Q: The target is ribosome-binding factor A: MQETLRTKRFAELIRQEVSNVIRDSVHDPKVKDVVITAVKVNVDLDLARIYWTTYNNDALKGIQAGLERSAGFIRKEILKSVRSKKVPKLEFIIDDSRQEADRIDGLLSLIEKENH

The starting minibinder is: SIEEIVDKLYDLALKDEEKLEEYAKEQFEKLDPVAIYEILVQFLLRAHKEKDLKRAEKLLVAIEVAEDVMGPSEYFERVKKKTKKVIKRLKKEQ

This is the structural model for those sequences.
Amino acid sequence: MQETLRTKRFAELIRQEVSNVIRDSVHDPKVKDVVITAVKVNVDLDLARIYWTTYNNDALKGIQAGLERSAGFIRKEILKSVRSKKVPKLEFIIDDSRQEADRIDGLLSLIEKENH
Amino acid sequence: SIEEIVDKLYDLALKDEEKLEEYAKEQFEKLDPVAIYEILVQFLLRAHKEKDLKRAEKLLVAIEVAEDVMGPSEYFERVKKKTKKVIKRLKKEQ
Repeated sequence: MQETLRTKRFAELIRQEVSNVIRDSVHDPKVKDVVITAVKVNVDLDLARIYWTTYNNDALKGIQAGLERSAGFIRKEILKSVRSKKVPKLEFIIDDSRQEADRIDGLLSLIEKENH
Repeated sequence: SIEEIVDKLYDLALKDEEKLEEYAKEQFEKLDPVAIYEILVQFLLRAHKEKDLKRAEKLLVAIEVAEDVMGPSEYFERVKKKTKKVIKRLKKEQ
């Protein structure tokens, strides 16, 4: 997704509103453990990718499923609270930064092997 | 893309250190720390494979830019330590 000043500011609004709705209005206890790490919005402002993580790594699939079930409800709650003409569709994505860093660490270890 | 950034850093490293620093700063300000980490590691892997001592030394400059933009990071320390080892190894081989 291409980022502009407009999409970055809208993404921050969406991040704040999603976080507020999860804290205040979502009743699923697994979803309550979610931390939103980033939001990216497309140029048309009709899709928001909501990156999330949790300290409870054993529940990732359950949290993802709960977020997917709650996406429509969360979007409706945001529509009640914002003065925007559009609230994007919400797509929840596990933030895999730790796994990517581990992969990169693996690349770094190749230097020690003295490959031909 | 990460590959394009690595390619340009790699080119600039031997041509113009000031432009290397400027380009690194411009790109790193737009990226998260894990993306910067990958760029630095890919640069090191390439310099190591090509036995390019000068580029390995210039990578320390790019790492310093990353630290200036993002602050201290375990990622940047990991690649810095490995870069210094590569530099030492290449100097013994020259």

A: All structures and binding effects here are computed rather than measured, and may be mistaken.

Q: Give me a call on Y37R/V41I: keep, cut, or indifferent?

A: Cut; predicted binding worsens sharply. In the binder's third helix, Tyr37 lies against target Ile104 and hydrogen-bonds to Asp105, while binder Val41 meets target Ile104, Leu107 and Leu108. The variant cannot be placed reliably. Arginine may suit this greasy patch poorly, but neither mutation is tested alone.

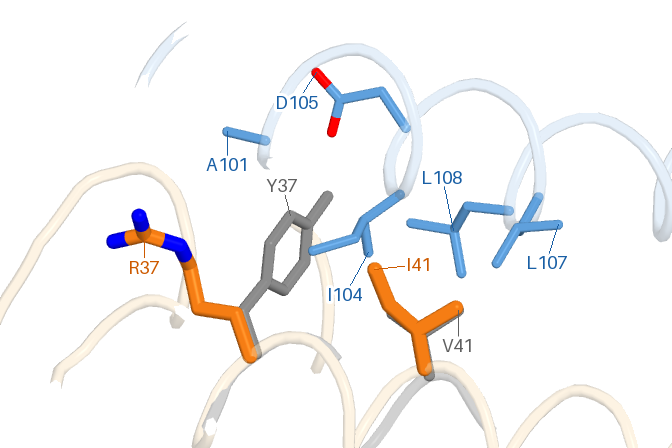
Y37R/V41I on the earlier pose, with old side chains gray, new ones orange, and target residues including Ile104, Asp105 and Leu108 blue. These views use one predicted model apiece and draw its polar contacts as dashes; the text follows the consensus of the predictions, so the two can differ.

Q: Does P72W/R78K make this a better binder?

A: Yes, it is predicted to, and both mutations carry forward. Binder Pro72, in a loop, has no steady contact. Tryptophan there reaches target Ala11, Glu12, Arg15, Ile36, Thr37 and Ala38, and its backbone hydrogen-bonds to that of target Val39. Binder Lys78 keeps arginine's salt bridge to target Asp105, and binder Glu67 gains one to target Lys8. The broad ring plausibly anchors a second patch, though its effect is not isolated.

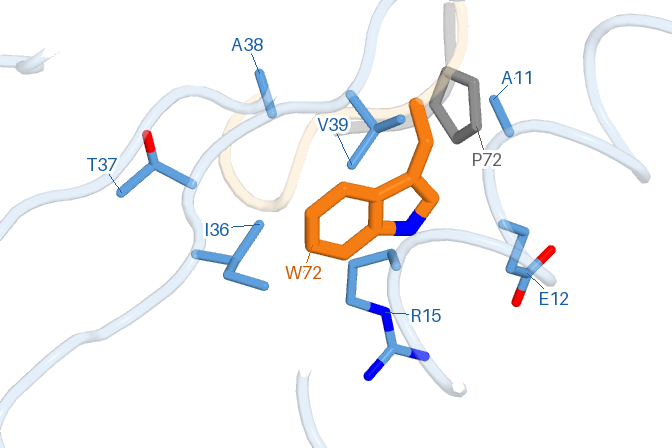
P72W, with the old binder overlaid on the new pose, near target Glu12, Arg15 and Val39.

Q: Is V34L/K82L an improvement on the best design so far?

A: No, a predicted step backward. Binder Leu34 adds target Ile104 to valine's contacts with Ser97, Glu100 and Ala101. Binder Leu82, in the fifth helix, keeps lysine's neighbours but loses its salt bridge to target Glu112. Binder Leu45 and Tyr75 also lose contacts, so the losses may together outweigh the gain.

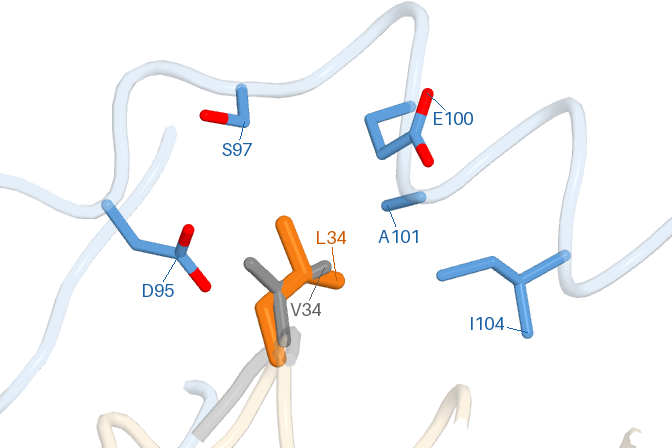
V34L beside target Ser97, Glu100, Ala101 and Ile104.

Q: Does D68K make the binder stick better?

A: No, predicted binding stays roughly level, so it is dropped. In the binder's fourth helix, lysine reaches target Thr4 where aspartate has no steady partner, apparently adding little.

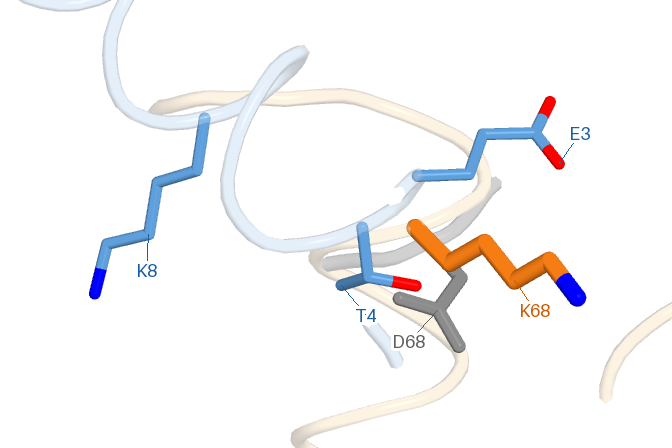
D68K near target Glu3, Thr4 and Lys8.

Q: Your call on P33Y/E74V: keep, cut, or indifferent?

A: Keep; predicted binding improves greatly, making this the best design so far. Binder Tyr33 touches target Ala38 and Tyr51, as proline does. Binder Val74 retains glutamate's packing and backbone hydrogen bond with target Thr37. These unchanged partners do not explain the gain. A larger aromatic surface or one less negative charge might help.

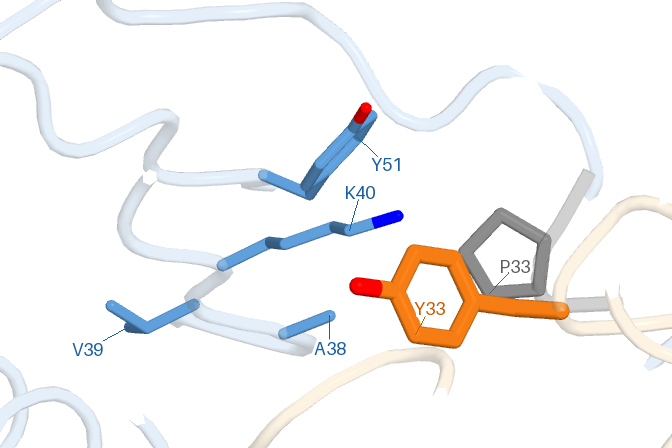
P33Y beside target Ala38 and Tyr51.

Q: Does D68H/W72L make a better binder?

A: No, a far worse one in the prediction. Binder Asp68 only grazes target Thr4 and Lys8, whereas binder Trp72 spans a target helix and strand. No dependable bound arrangement emerges for the variant. Losing the large ring seems the likelier cause.

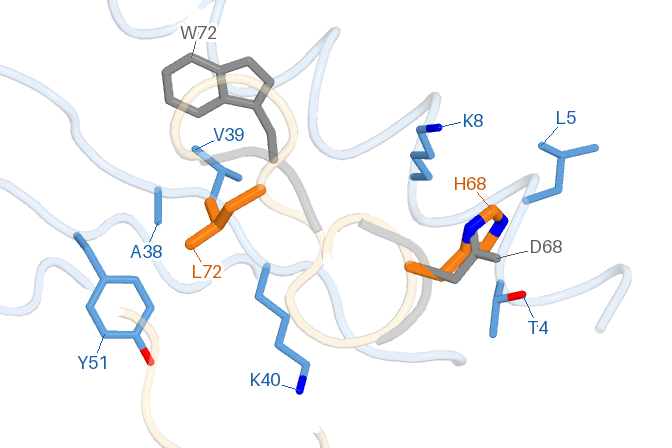
D68H/W72L on the earlier pose, near target Thr4, Lys8, Ala38 and Val39.

Q: Is L44F an improvement on the best design so far?

A: No, a large predicted step backward. Binder Leu44, in the third helix, rests on target Ile111, and phenylalanine also reaches Leu108. However, binder His48 and Tyr75 lose hydrogen bonds to target Glu114 and Asp95, and binder Lys82 leaves target Ile111. The bulkier ring may disturb the surrounding fit despite its extra contact.

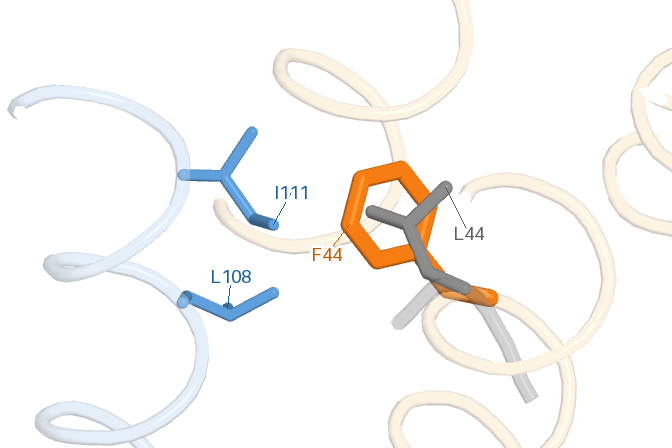
L44F beside target Leu108 and Ile111.

Q: Does D16S help the binder stick?

A: No, computed binding hardly moves, and Asp16 stays. Neither side chain at this binder loop position has a lasting contact with the target.

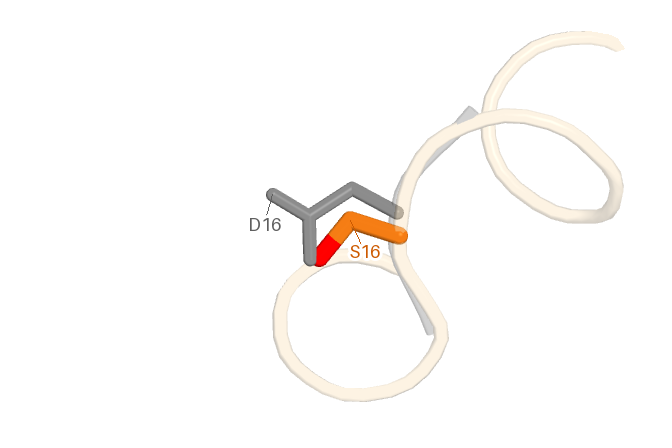
D16S, with no target residue close enough to draw.

Q: Keep, cut, or indifferent on E21K?

A: Indifferent; predicted binding is flat, so it is left out. In the binder's second helix, neither glutamate nor lysine engages the target, which probably explains why reversing the charge matters little.

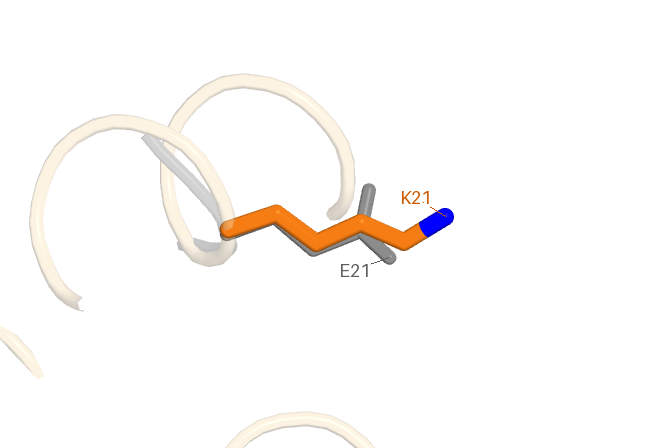
E21K, with no target residue in drawing range.

Q: Does M70Y/W72Y make a better binder?

A: No, it is predicted to be much worse. Binder Tyr70 settles against target Lys40, which methionine only brushes. Binder Tyr72 keeps the backbone bond to target Val39 but loses tryptophan's contacts with Ile36 and Thr37. Binder Ser73 and Tyr75 also lose hydrogen bonds. A single ring may be too small here, although Tyr70 could share the blame.

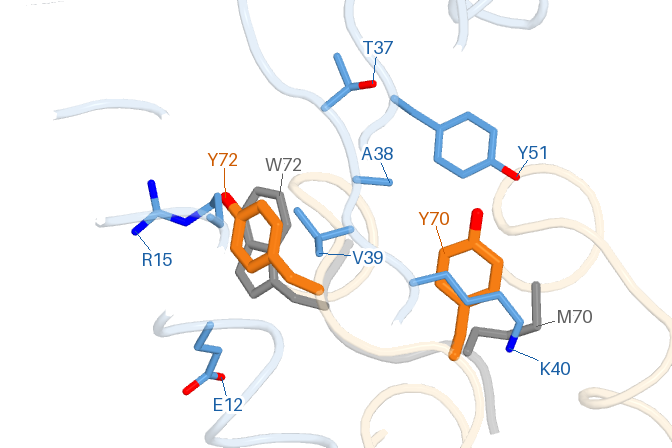
M70Y/W72Y near target Glu12, Arg15, Thr37 and Lys40.

Q: Is K82H/R89Y an improvement on the best design so far?

A: No, the prediction is roughly equal, and neither is kept. Binder His82 still touches target Leu108 and Glu112, but gives up Ile111 and the Glu112 salt bridge. Binder Tyr89 meets target Asn115, as arginine does. That bridge therefore looks dispensable, or is offset by gains such as a hydrogen bond from binder His48 to target Asn115.

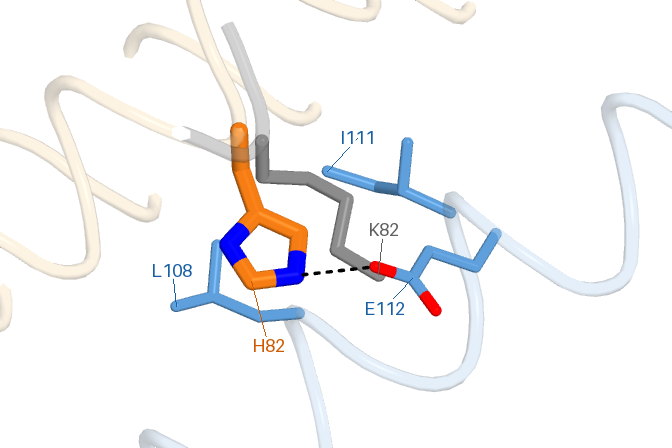
K82H beside target Leu108, Ile111 and Glu112.

Q: Does D32K make the binder stick better?

A: Yes, predicted binding improves, and this becomes the best design so far. Neither residue at this binder loop position holds a target contact, though nearby binder Val34 regains target Ala101. A positive charge may suit the target's acidic Asp95 and Glu100 at a distance, but that is an inference.

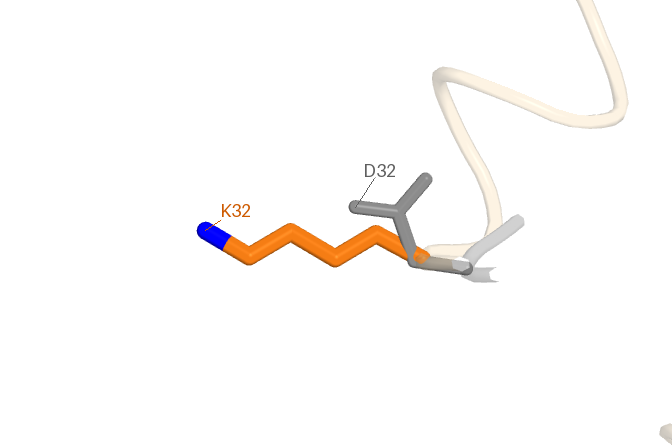
D32K, with no target residue near enough to show.

Q: Give me a call on E38N/V41A.

A: Indifferent; modelled binding is flat, and the pair is dropped. Binder Asn38 stays on target Ile104, losing both glutamate's salt bridge to Arg103 and its closeness to the like-charged Glu100. Those changes may cancel. Binder Ala41 keeps only target Leu108 of valine's partners, so less packing seems tolerable in this pairing.

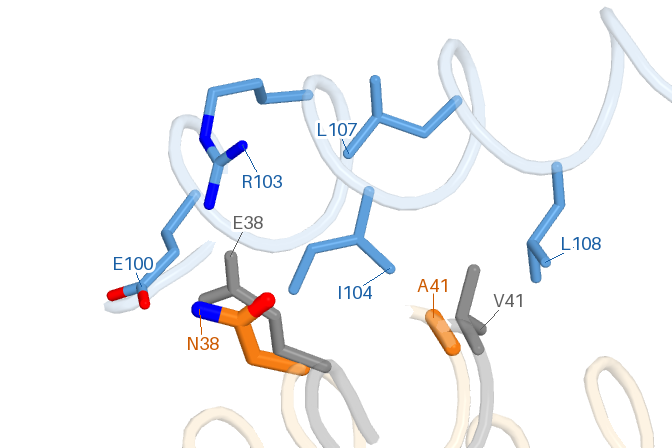
E38N/V41A near target Glu100, Arg103, Ile104 and Leu108.

Q: Does H48F/G71V make a better binder?

A: No, a far worse one is predicted. Binder Phe48 keeps histidine's contact with target Ile111 and adds Glu114 and Asn115. Binder Val71 meets target Lys8, Ala11 and Lys40, where glycine just skims Val39. Meanwhile, binder Trp72 loses target Glu12, and binder Glu67 loses its packing against target Lys8. Valine may distort a loop that needs glycine's flexibility, but this round cannot separate the mutations.

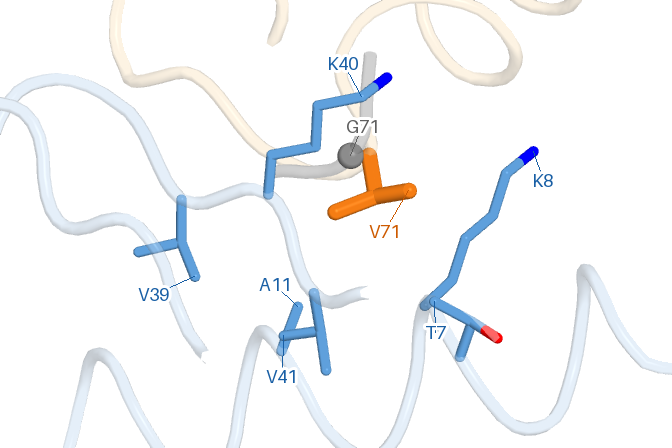
G71V near target Lys8, Ala11 and Lys40.

Q: Is V41L/R89Y an improvement on the best design so far?

A: No, a computed step backward. Binder Leu41 touches the same target Ile104, Leu107 and Leu108 as valine. Binder Tyr89 rests on target Asn115, where arginine grazes Glu112 and Glu114. Since R89Y also appears in a neutral round, crowding by leucine is a reasonable suspicion, though the contacts do not show it.

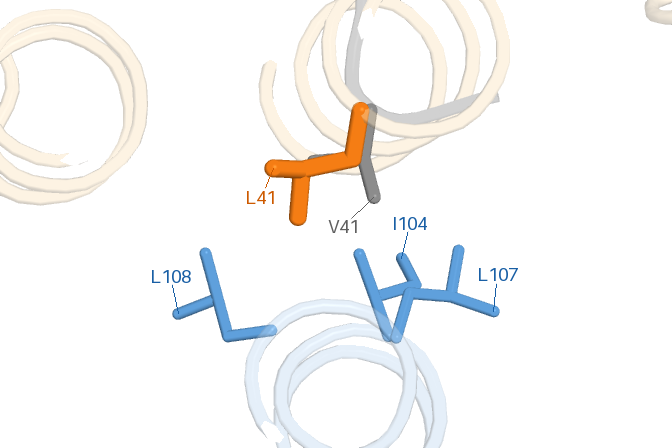
V41L beside target Ile104, Leu107 and Leu108.

Q: Does Y33L/W72P make the binder stick better?

A: No, predicted binding is much worse. Binder Leu33 loses tyrosine's contact with target Tyr51 and scarcely reaches Ala38. Binder Pro72 keeps the backbone bond to target Val39 but packs only against Ala11 and Glu12. Removing both rings probably leaves too little cover on the target's strands.

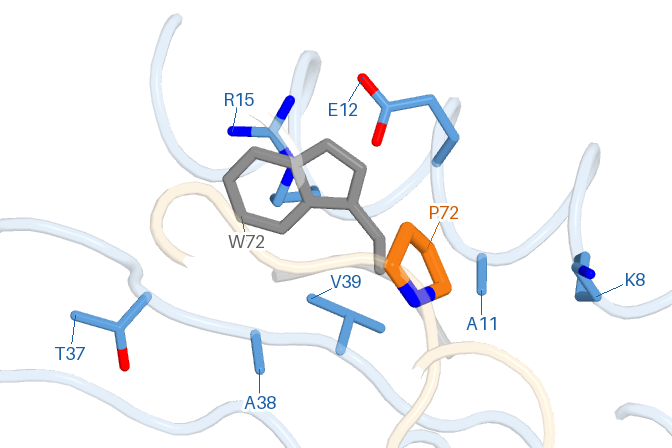
W72P near target Ala11, Glu12, Arg15 and Val39.

Q: Which design is best overall?

A: The one carrying D32K/P33Y/P72W/E74V/R78K. It has a confidently modelled interface and is predicted to bind far better than the start: SIEEIVDKLYDLALKDEEKLEEYAKEQFEKLKYVAIYEILVQFLLRAHKEKDLKRAEKLLVAIEVAEDVMGWSVYFEKVKKKTKKVIKRLKKEQ

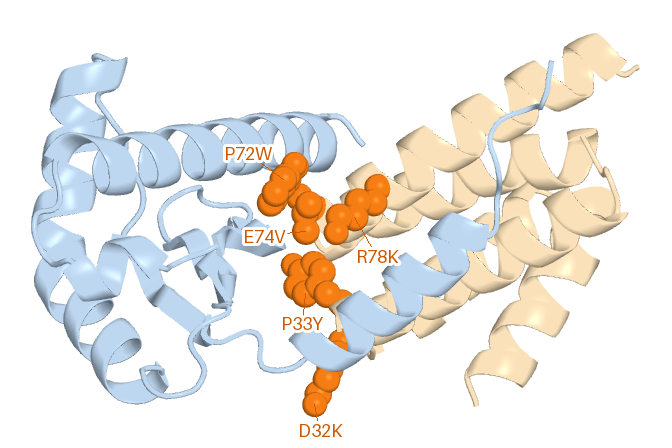
The final complex, with the target pale blue, the binder pale orange and the changed side chains as orange spheres.

Q: What does this target want from a binder?

A: The predictions favor covering two patches. On the target helix bearing Ile104, Leu107, Leu108 and Ile111, they favor binder Tyr37 and modest aliphatic side chains at 34, 41, 44, 45 and 86. Binder Tyr37 and a positive charge at 78 partner target Asp105.

Around the target strand from Ile36 to Val39, they favor tryptophan at binder position 72, backbone hydrogen bonds from 72 and 74, and the Tyr33 and Val74 pair. Lysine is preferred to aspartate at binder position 32, even without direct contact.

They disfavor phenylalanine at binder position 44 and every tested pair that replaces Trp72. Arg37, Leu41 and the Leu34/Leu82 and Phe48/Val71 combinations also look risky in the binder, on paired evidence only. Extra bulk often adds contacts here without improving predicted binding.